Scientist: The target is a TetR family transcriptional regulator from Hyphomicrobiales.

Target sequence: MATDQEKQQVVEALMALAGERPWDRITLPEIAARAGIGLAELRGLFSGRIAILEAFAASIDAKVIEGADPQMAGEPGRDRLFDVVMRRLDLLAPYKAGIAGLARAARGDPGLALHLARIGLVSQHWMLAAAGIENTSTLGRLKAKGLGLAYADVLKVWLDEDDPGLPRTMKALDRSLERGEKAIDKLERACARVAPFVRACRPGKRPQSEPDAGPQVDAA

Starting minibinder: SLREYFKHLSKEELMAAFIAFIESGNKEGAKLIVEEYKKKIEDDDDDDDDNEFLLKIFMEYLSI

Folding the sequences together gives this model.
């Protein structure tokens, strides 16, 4: 629809402006002008600058999902997640200057930092889903928080890397995912010891024919 | 006291307790667990980077 094209034009305008000038100097009329639309039309599309950033993140996440490599389906979860995150960074590459501008602004603006963290957390859930990793249970939500922390660290390396092959970024991601996997494994093992007593630590869905007694773990 | 009880738990027991407390919505108890977990990591002279990362995850979940 024409509305989807106009929304993308606004997203492109904001991300370009974020690379050209300080975030606190970017105004809604300026965004509308850069996108080639009127201010009233911009209001009809978005409630403000944060809503445009949400749409940017959503558009990138959708492209990550669309680009999924079916040959990765048989690979370990960490390798699938590595592929998903690296694809996301490749899709972010044209917007690197704008992302750097947002990162600079967030250091001095706690409100912006909280918005970016919230937007980022939504994206982490979608990246886990794209990798086929459960992320809605209590443990799954902790995985999303862990991916968010890892992604933030990797993004700092990515923003400072000039090599188009991204060797520093890939190494940082590999180390961060290994650390996160070890941390979650410890948590899962700890959960297994108490699974009969803690519902959040029980295996996911079970066949209806089995009693709800929990798995055979050394909880006693 | 609840804090006194947590002092006797291992790191692994504190991990499981954290899950139980956030599942039940007991955020204040979960915060006490994080305090004790942090203390055990600091006391242990362990270079285990994944324990420190797990602490960050717990703190991030609680917004502290």
């Amino acid at each position: 629809m024409a509305t989807d094209q106009e929304k993308q034009q606004v997203v492109e305008a904001l991300m370009a402006l974020a690379g050209e000038r300080p975030w606190d100097r970017i105004t809604l009329p300026e965004i509308a002008a850069r996108a080639g639309i009127g201010l009233a039309e911009l209001r009809g599309l978005f409630s403000g600058r944060i809503a445009i950033l949400e749409a940017f993140a959503a558009s990138i996440d959708a492209k990550v999902i669309e680009g999924a490599d079916p040959q990765m389906a048989g690979e370990p979860g960490r390798d699938r997640l590595f592929d998903v995150v690296m694809r996301r960074l490749d899709l972010l590459a044209p917007y690197k200057a704008g992302i750097a501008g947002l990162a600079r602004a967030a250091r001095g603006d706690p409100g912006l930092a909280l918005h970016l963290a919230r937007i980022g957390l939504v994206s982490q859930h979608w990246m886990l889903a794209a990798a086929g990793i459960e992320n809605t249970s209590t443990l799954g939500r902790l995985k999303a928080k862990g991916l968010g922390l890892a992604y933030a660290d990797v993004l700092k390396v990515w923003l400072d890397e000039d090599d188009p092959g991204l060797p520093r970024t890939m190494k940082a991601l590999d180390r961060s995912l290994e650390r996160g996997e070890k941390a979650i494994d410890k948590l899962e093992r700890a959960c297994a010891r108490v699974a009969p007593f803690v519902r959040a630590c029980r295996p996911g869905k079970r066949p209806q024919s089995e009693p709800d007694a929990g798995p055979q773990v050394d909880a006693a | 006291s609840l804090r006194e009880y947590f002092k006797h738990l291992s790191k692994e027991e504190l991990m499981a307790a954290f899950i139980a407390f956030i599942e039940s919505g007991n955020k204040e108890g979960a915060k006490l667990i994080v305090e004790e977990y942090k203390k055990k990591i600091e006391d242990d002279d362990d270079d285990d980077d994944d324990n420190e990362f797990l602490l960050k995850i717990f703190m991030e979940y609680l917004s502290i």

All structures and outcomes here are computed, not measured, so real binding may differ.

The first mutant is E23D/Y61F. The binder's E23 hydrogen-bonds to the target's T138 and touches A200, while Y61 hydrogen-bonds to the target's R141 and lies against L142 and K145. What happens?

Colleague: It ranks about level, so the start remains the working design. D23 keeps the same contacts, and F61 still rests on its neighbours without the hydrogen bond. The ring probably matters more than its hydroxyl.

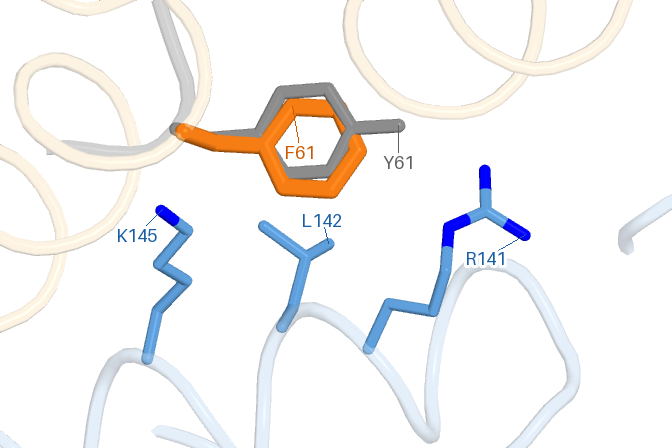
Y61F beside target R141, L142 and K145, with the old side chain gray, the new one orange and target residues blue. The close-ups each come from a single predicted structure, whose polar contacts are dashed; a bond that most other predictions lack is treated as absent in the text.

Scientist: What about I57Y/F58I? In helix 4, I57 sits against the target's L142 and G146, and F58 against its L187.

Colleague: That ranks far lower, and the model cannot place the binder reliably. Tyrosine may be too bulky there, or isoleucine a poor replacement for the ring.

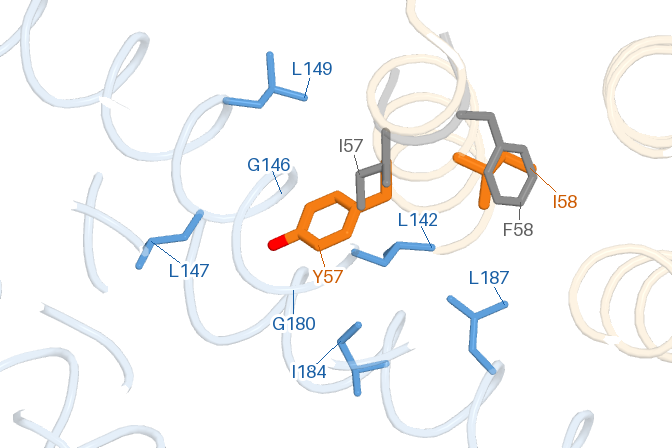
I57Y/F58I near target L142, G146 and L187.

Scientist: Next is M15I/E23D. M15, in helix 2, lies along the target's K186, L187 and A190, and E23 bonds to its T138.

Colleague: The ranking hardly moves, and neither substitution is kept. I15 still covers target L187 and A190, and D23 retains the hydrogen bond, which may be enough.

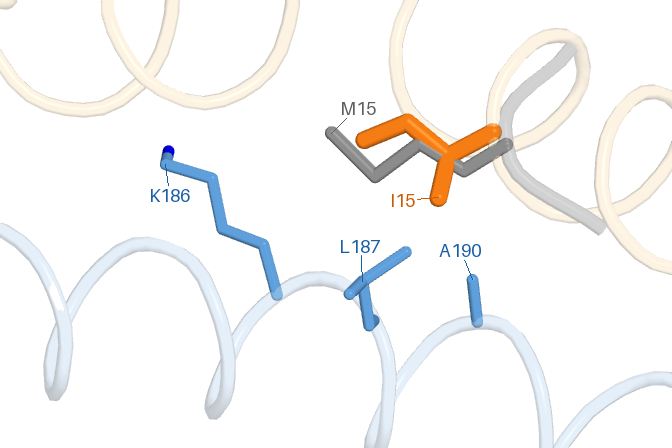
M15I beside target K186, L187 and A190.

Scientist: D48M/I57A changes a loop residue salt-bridged to the target's K186 and the isoleucine against its L142 and G146.

Colleague: It is predicted to bind much worse. M48 finds no lasting partner, and A57 only grazes the target. The lost charge pair and the thinner hydrophobic packing could both contribute.

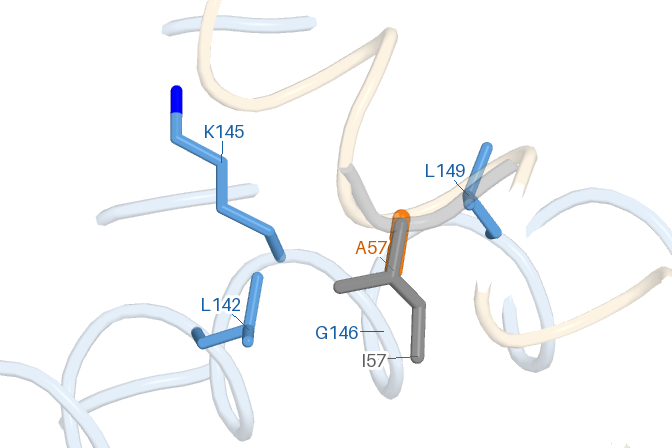
I57A near target L142, G146 and L149.

Scientist: And A20L/D48E? A20 touches the target's V198, and D48 pairs with its K186.

Colleague: By the score it is far inferior. L20 reaches target C191, V194, A195 and V198, but the binder settles differently, its M15 and A16 lose contacts, and E48 makes no salt bridge. Leucine may push helix 2 out of place, though the lost bridge could also matter.

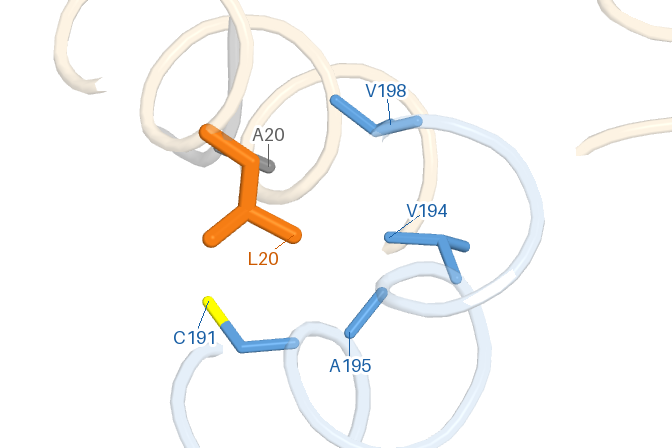
A20L near target C191, V194, A195 and V198, with the old binder overlaid on the new pose.

Scientist: In M15A/E60N, the methionine covers the target's K186, L187 and A190, and the glutamate touches its L149.

Colleague: This one ranks lower. N60 stays by target L149 and adds a hydrogen bond to K145, but A15 merely brushes L187. Lost hydrophobic coverage is a plausible cause.

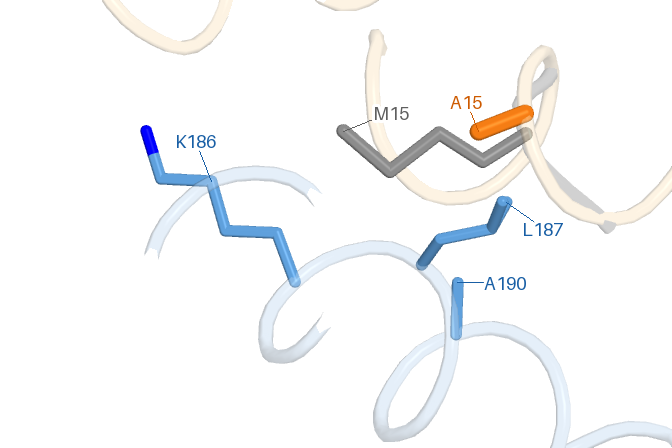
M15A beside target K186, L187 and A190.

Scientist: How does D46N/D50E fare? D46 is in a loop with no stable partner. D50 lies against the target's K182, A183 and K186, forming a salt bridge with K186.

Colleague: It ranks higher and becomes the working design. N46 remains free, and E50 keeps the same neighbours but loses the bridge, so the contacts don't explain the gain. Glutamate may suit the helix better, or removing a charge may ease repulsion in the acidic loop.

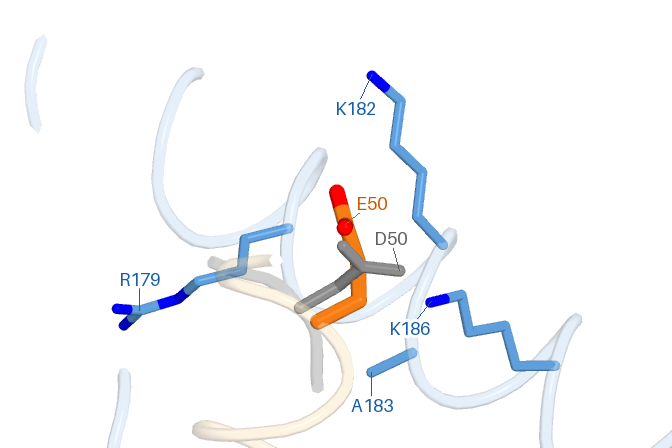
D50E among target R179, K182, A183 and K186.

Scientist: On that background comes I19D/D49E. I19 nestles among the target's T138, L187, C191 and C201, while D49 just grazes its R179.

Colleague: Predicted binding is far worse. E49 rests against target R179, but D19 keeps only C191. Putting a charge in a largely hydrophobic pocket is the likely cost.

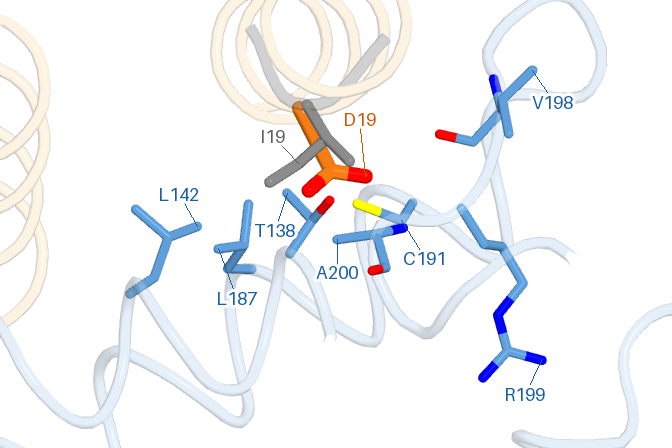
I19D near target T138, L187 and C191.

Scientist: What of M15V/E23M? M15 now touches the target's L187 and A190, and E23 has its hydrogen bond to target T138.

Colleague: The mutant ranks much lower, with no trustworthy binding arrangement. Methionine cannot replace that hydrogen bond, and valine may be too short, but their effects cannot be separated.

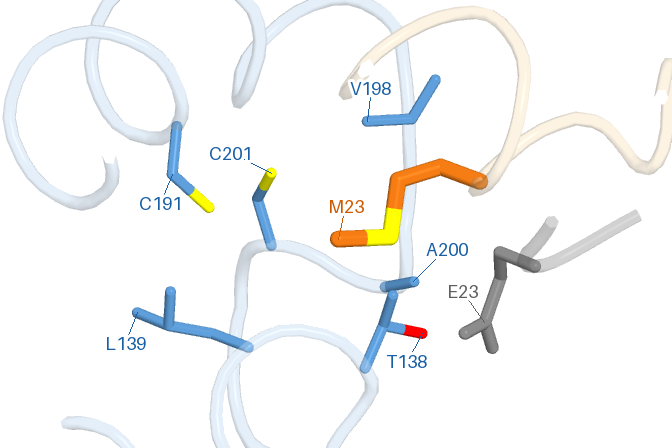
E23M near target T138 and A200.

Scientist: N26D/Y61E alters a loop residue with no regular target contact and the tyrosine against the target's R141, L142 and K145.

Colleague: It is inferior by the score. D26 stays unengaged, while E61 forms salt bridges with target R141 and K145. Since phenylalanine is tolerated here, exposed charge pairs probably don't make up for the ring.

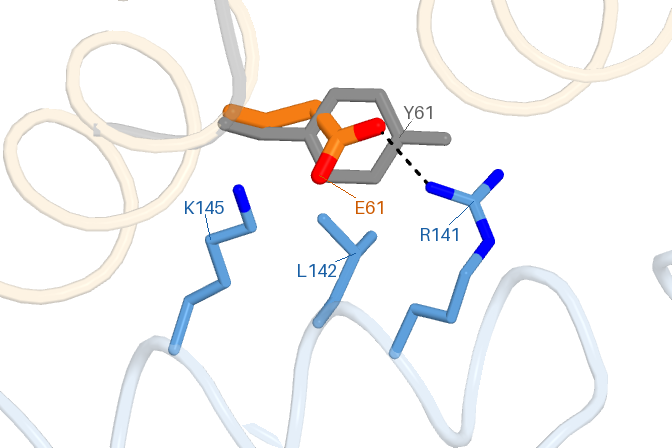
Y61E beside target R141, L142 and K145.

Scientist: Then E50D/F58Y. E50 lies along the target's K182, A183 and K186, and F58 rests on its L187.

Colleague: It falls far below the working design. D50 regains the bridge to target K186, but Y58 hardly reaches L187. The added hydroxyl may disrupt hydrophobic packing, although undoing D50E could also count.

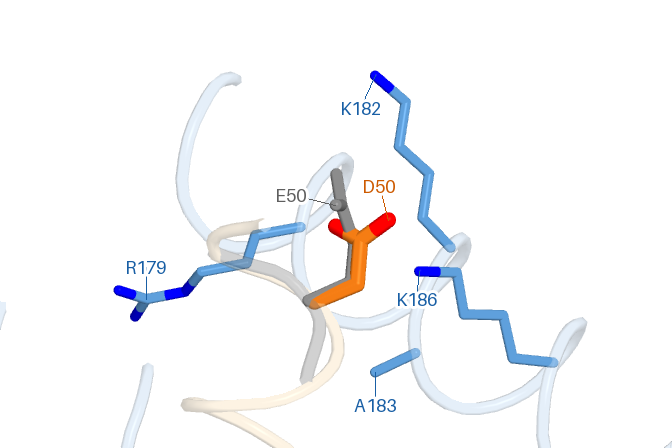
E50D among target R179, K182, A183 and K186.

Scientist: And M15Y/E50L, replacing the methionine on the target's L187 and A190 and the glutamate by its K182, A183 and K186?

Colleague: It is predicted to bind worse. Y15 adds target K186 and L50 adds R179, yet the binder's D48 loses its salt bridge and I19 leaves target T138. The ring may disturb the fit, and leucine removes an acid from a basic patch.

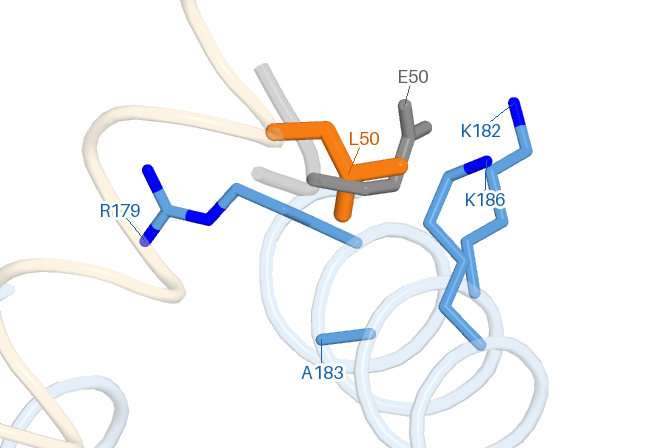
E50L among target R179, K182, A183 and K186.

Scientist: E50K/E60R reverses the charge of that same glutamate and of E60, which touches the target's K145 and L149.

Colleague: It ranks far lower, and the model finds no dependable placement. Both positions face target lysines, so repulsion is a likely reason.

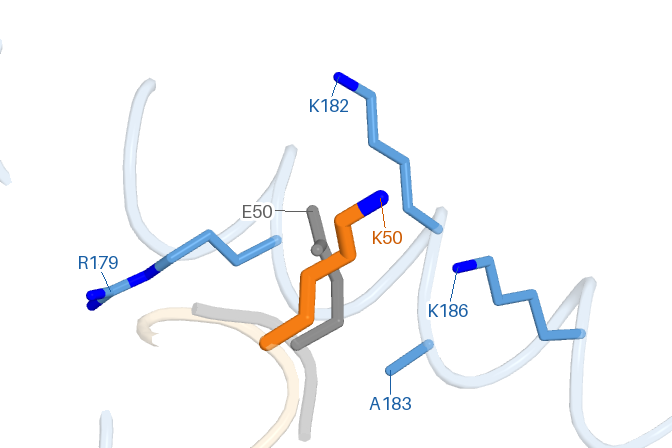
E50K near target R179, K182, A183 and K186.

Scientist: What about E13Q/E60L? E13, in helix 2, has no consistent partner, and E60 lies against the target's K145 and L149.

Colleague: It is superior by the score, so both substitutions join the working design. Q13 now touches target V194, and L60 keeps the glutamate's neighbours. Leucine plausibly suits L149 and the lysine's carbon chain, but either substitution could supply the gain.

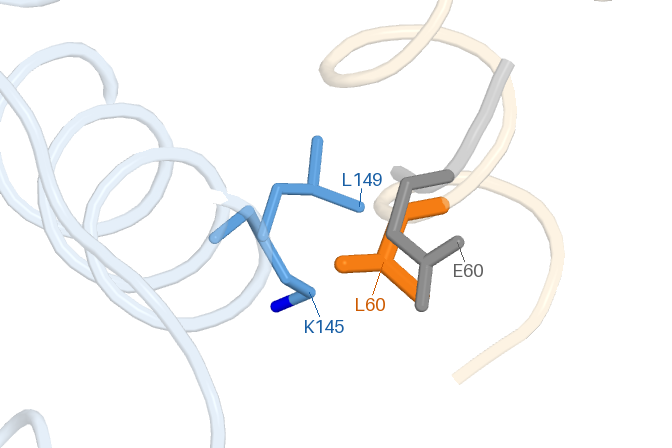
E60L beside target K145 and L149.

Scientist: Now E50R/L60W. E50 touches the target's K182 and A183, and L60 its K145 and L149.

Colleague: The prediction is for much worse binding. W60 extends to target L121 and G148, but R50 brings a positive charge near K186, and the binder's E12 and Q13 lose contacts. Repulsion, bulk or both may be responsible.

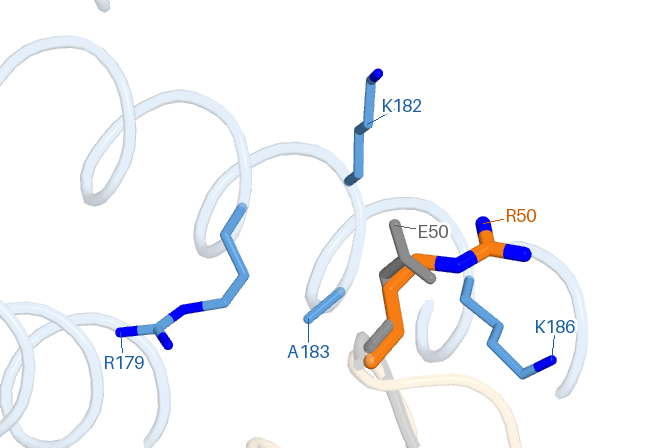
E50R among target R179, K182, A183 and K186.

Scientist: And A20I/N51I? A20 touches the target's V198, and N51 hydrogen-bonds to its K186.

Colleague: There is no clear difference, so the working design stands. I20 stays on target V198, while I51 trades the hydrogen bond for nonpolar contact with K186. That bond seems dispensable, and bulk alone probably doesn't explain the A20L mutant.

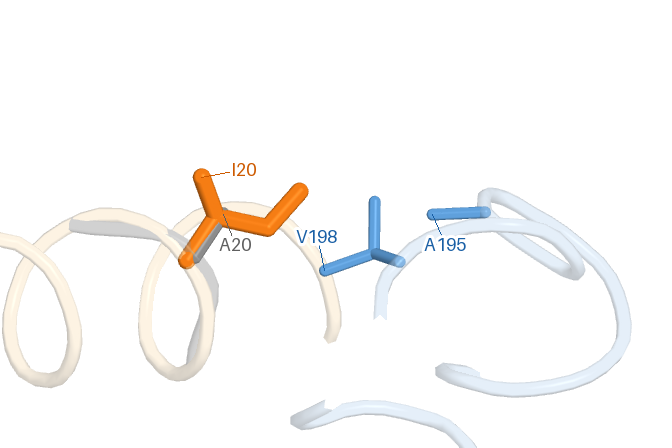
A20I near target A195 and V198.

Scientist: Which design is best overall?

Colleague: The one carrying E13Q/D46N/D50E/E60L, which ranks higher than the start and has a confidently modelled interface.

Final sequence: SLREYFKHLSKEQLMAAFIAFIESGNKEGAKLIVEEYKKKIEDDDNDDDENEFLLKIFMLYLSI

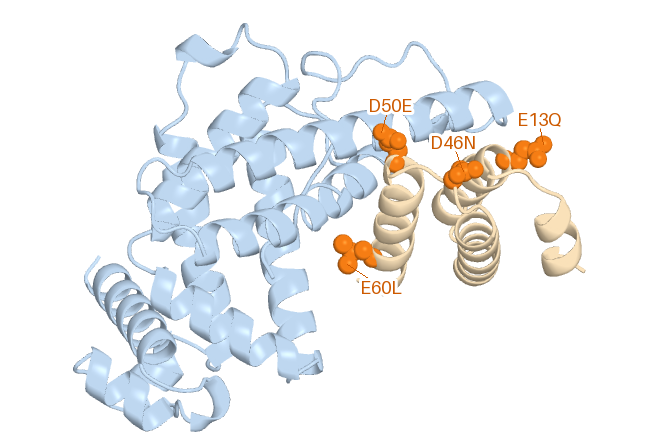
The final complex, with the target pale blue, the binder pale orange and side chains that differ from the start as orange spheres.

Scientist: So what does this target want from a binder?

Colleague: The predictions favor a hydrophobic face on helices 2 and 4 with acidic residues at its edge, though paired substitutions leave individual roles uncertain. Binder M15, I19, F53, L54, I57 and F58 cover the surface around target L142, G146, A183, L187 and C191. Methionine or isoleucine suits position 15, leucine suits 60, and an aromatic ring suits 61. Glutamate or aspartate at 23 supplies the hydrogen bond to target T138, while binder D48, D49 and E50 face the basic patch of target R179, K182 and K186.

They disfavor positive charge at 50, a charge in the pocket at 19, and shrinking 15 or 57 to alanine. Mutants that alter F58 or D48, or put leucine at 20, also rank much lower. Extra contacts or salt bridges alone don't ensure better predicted binding.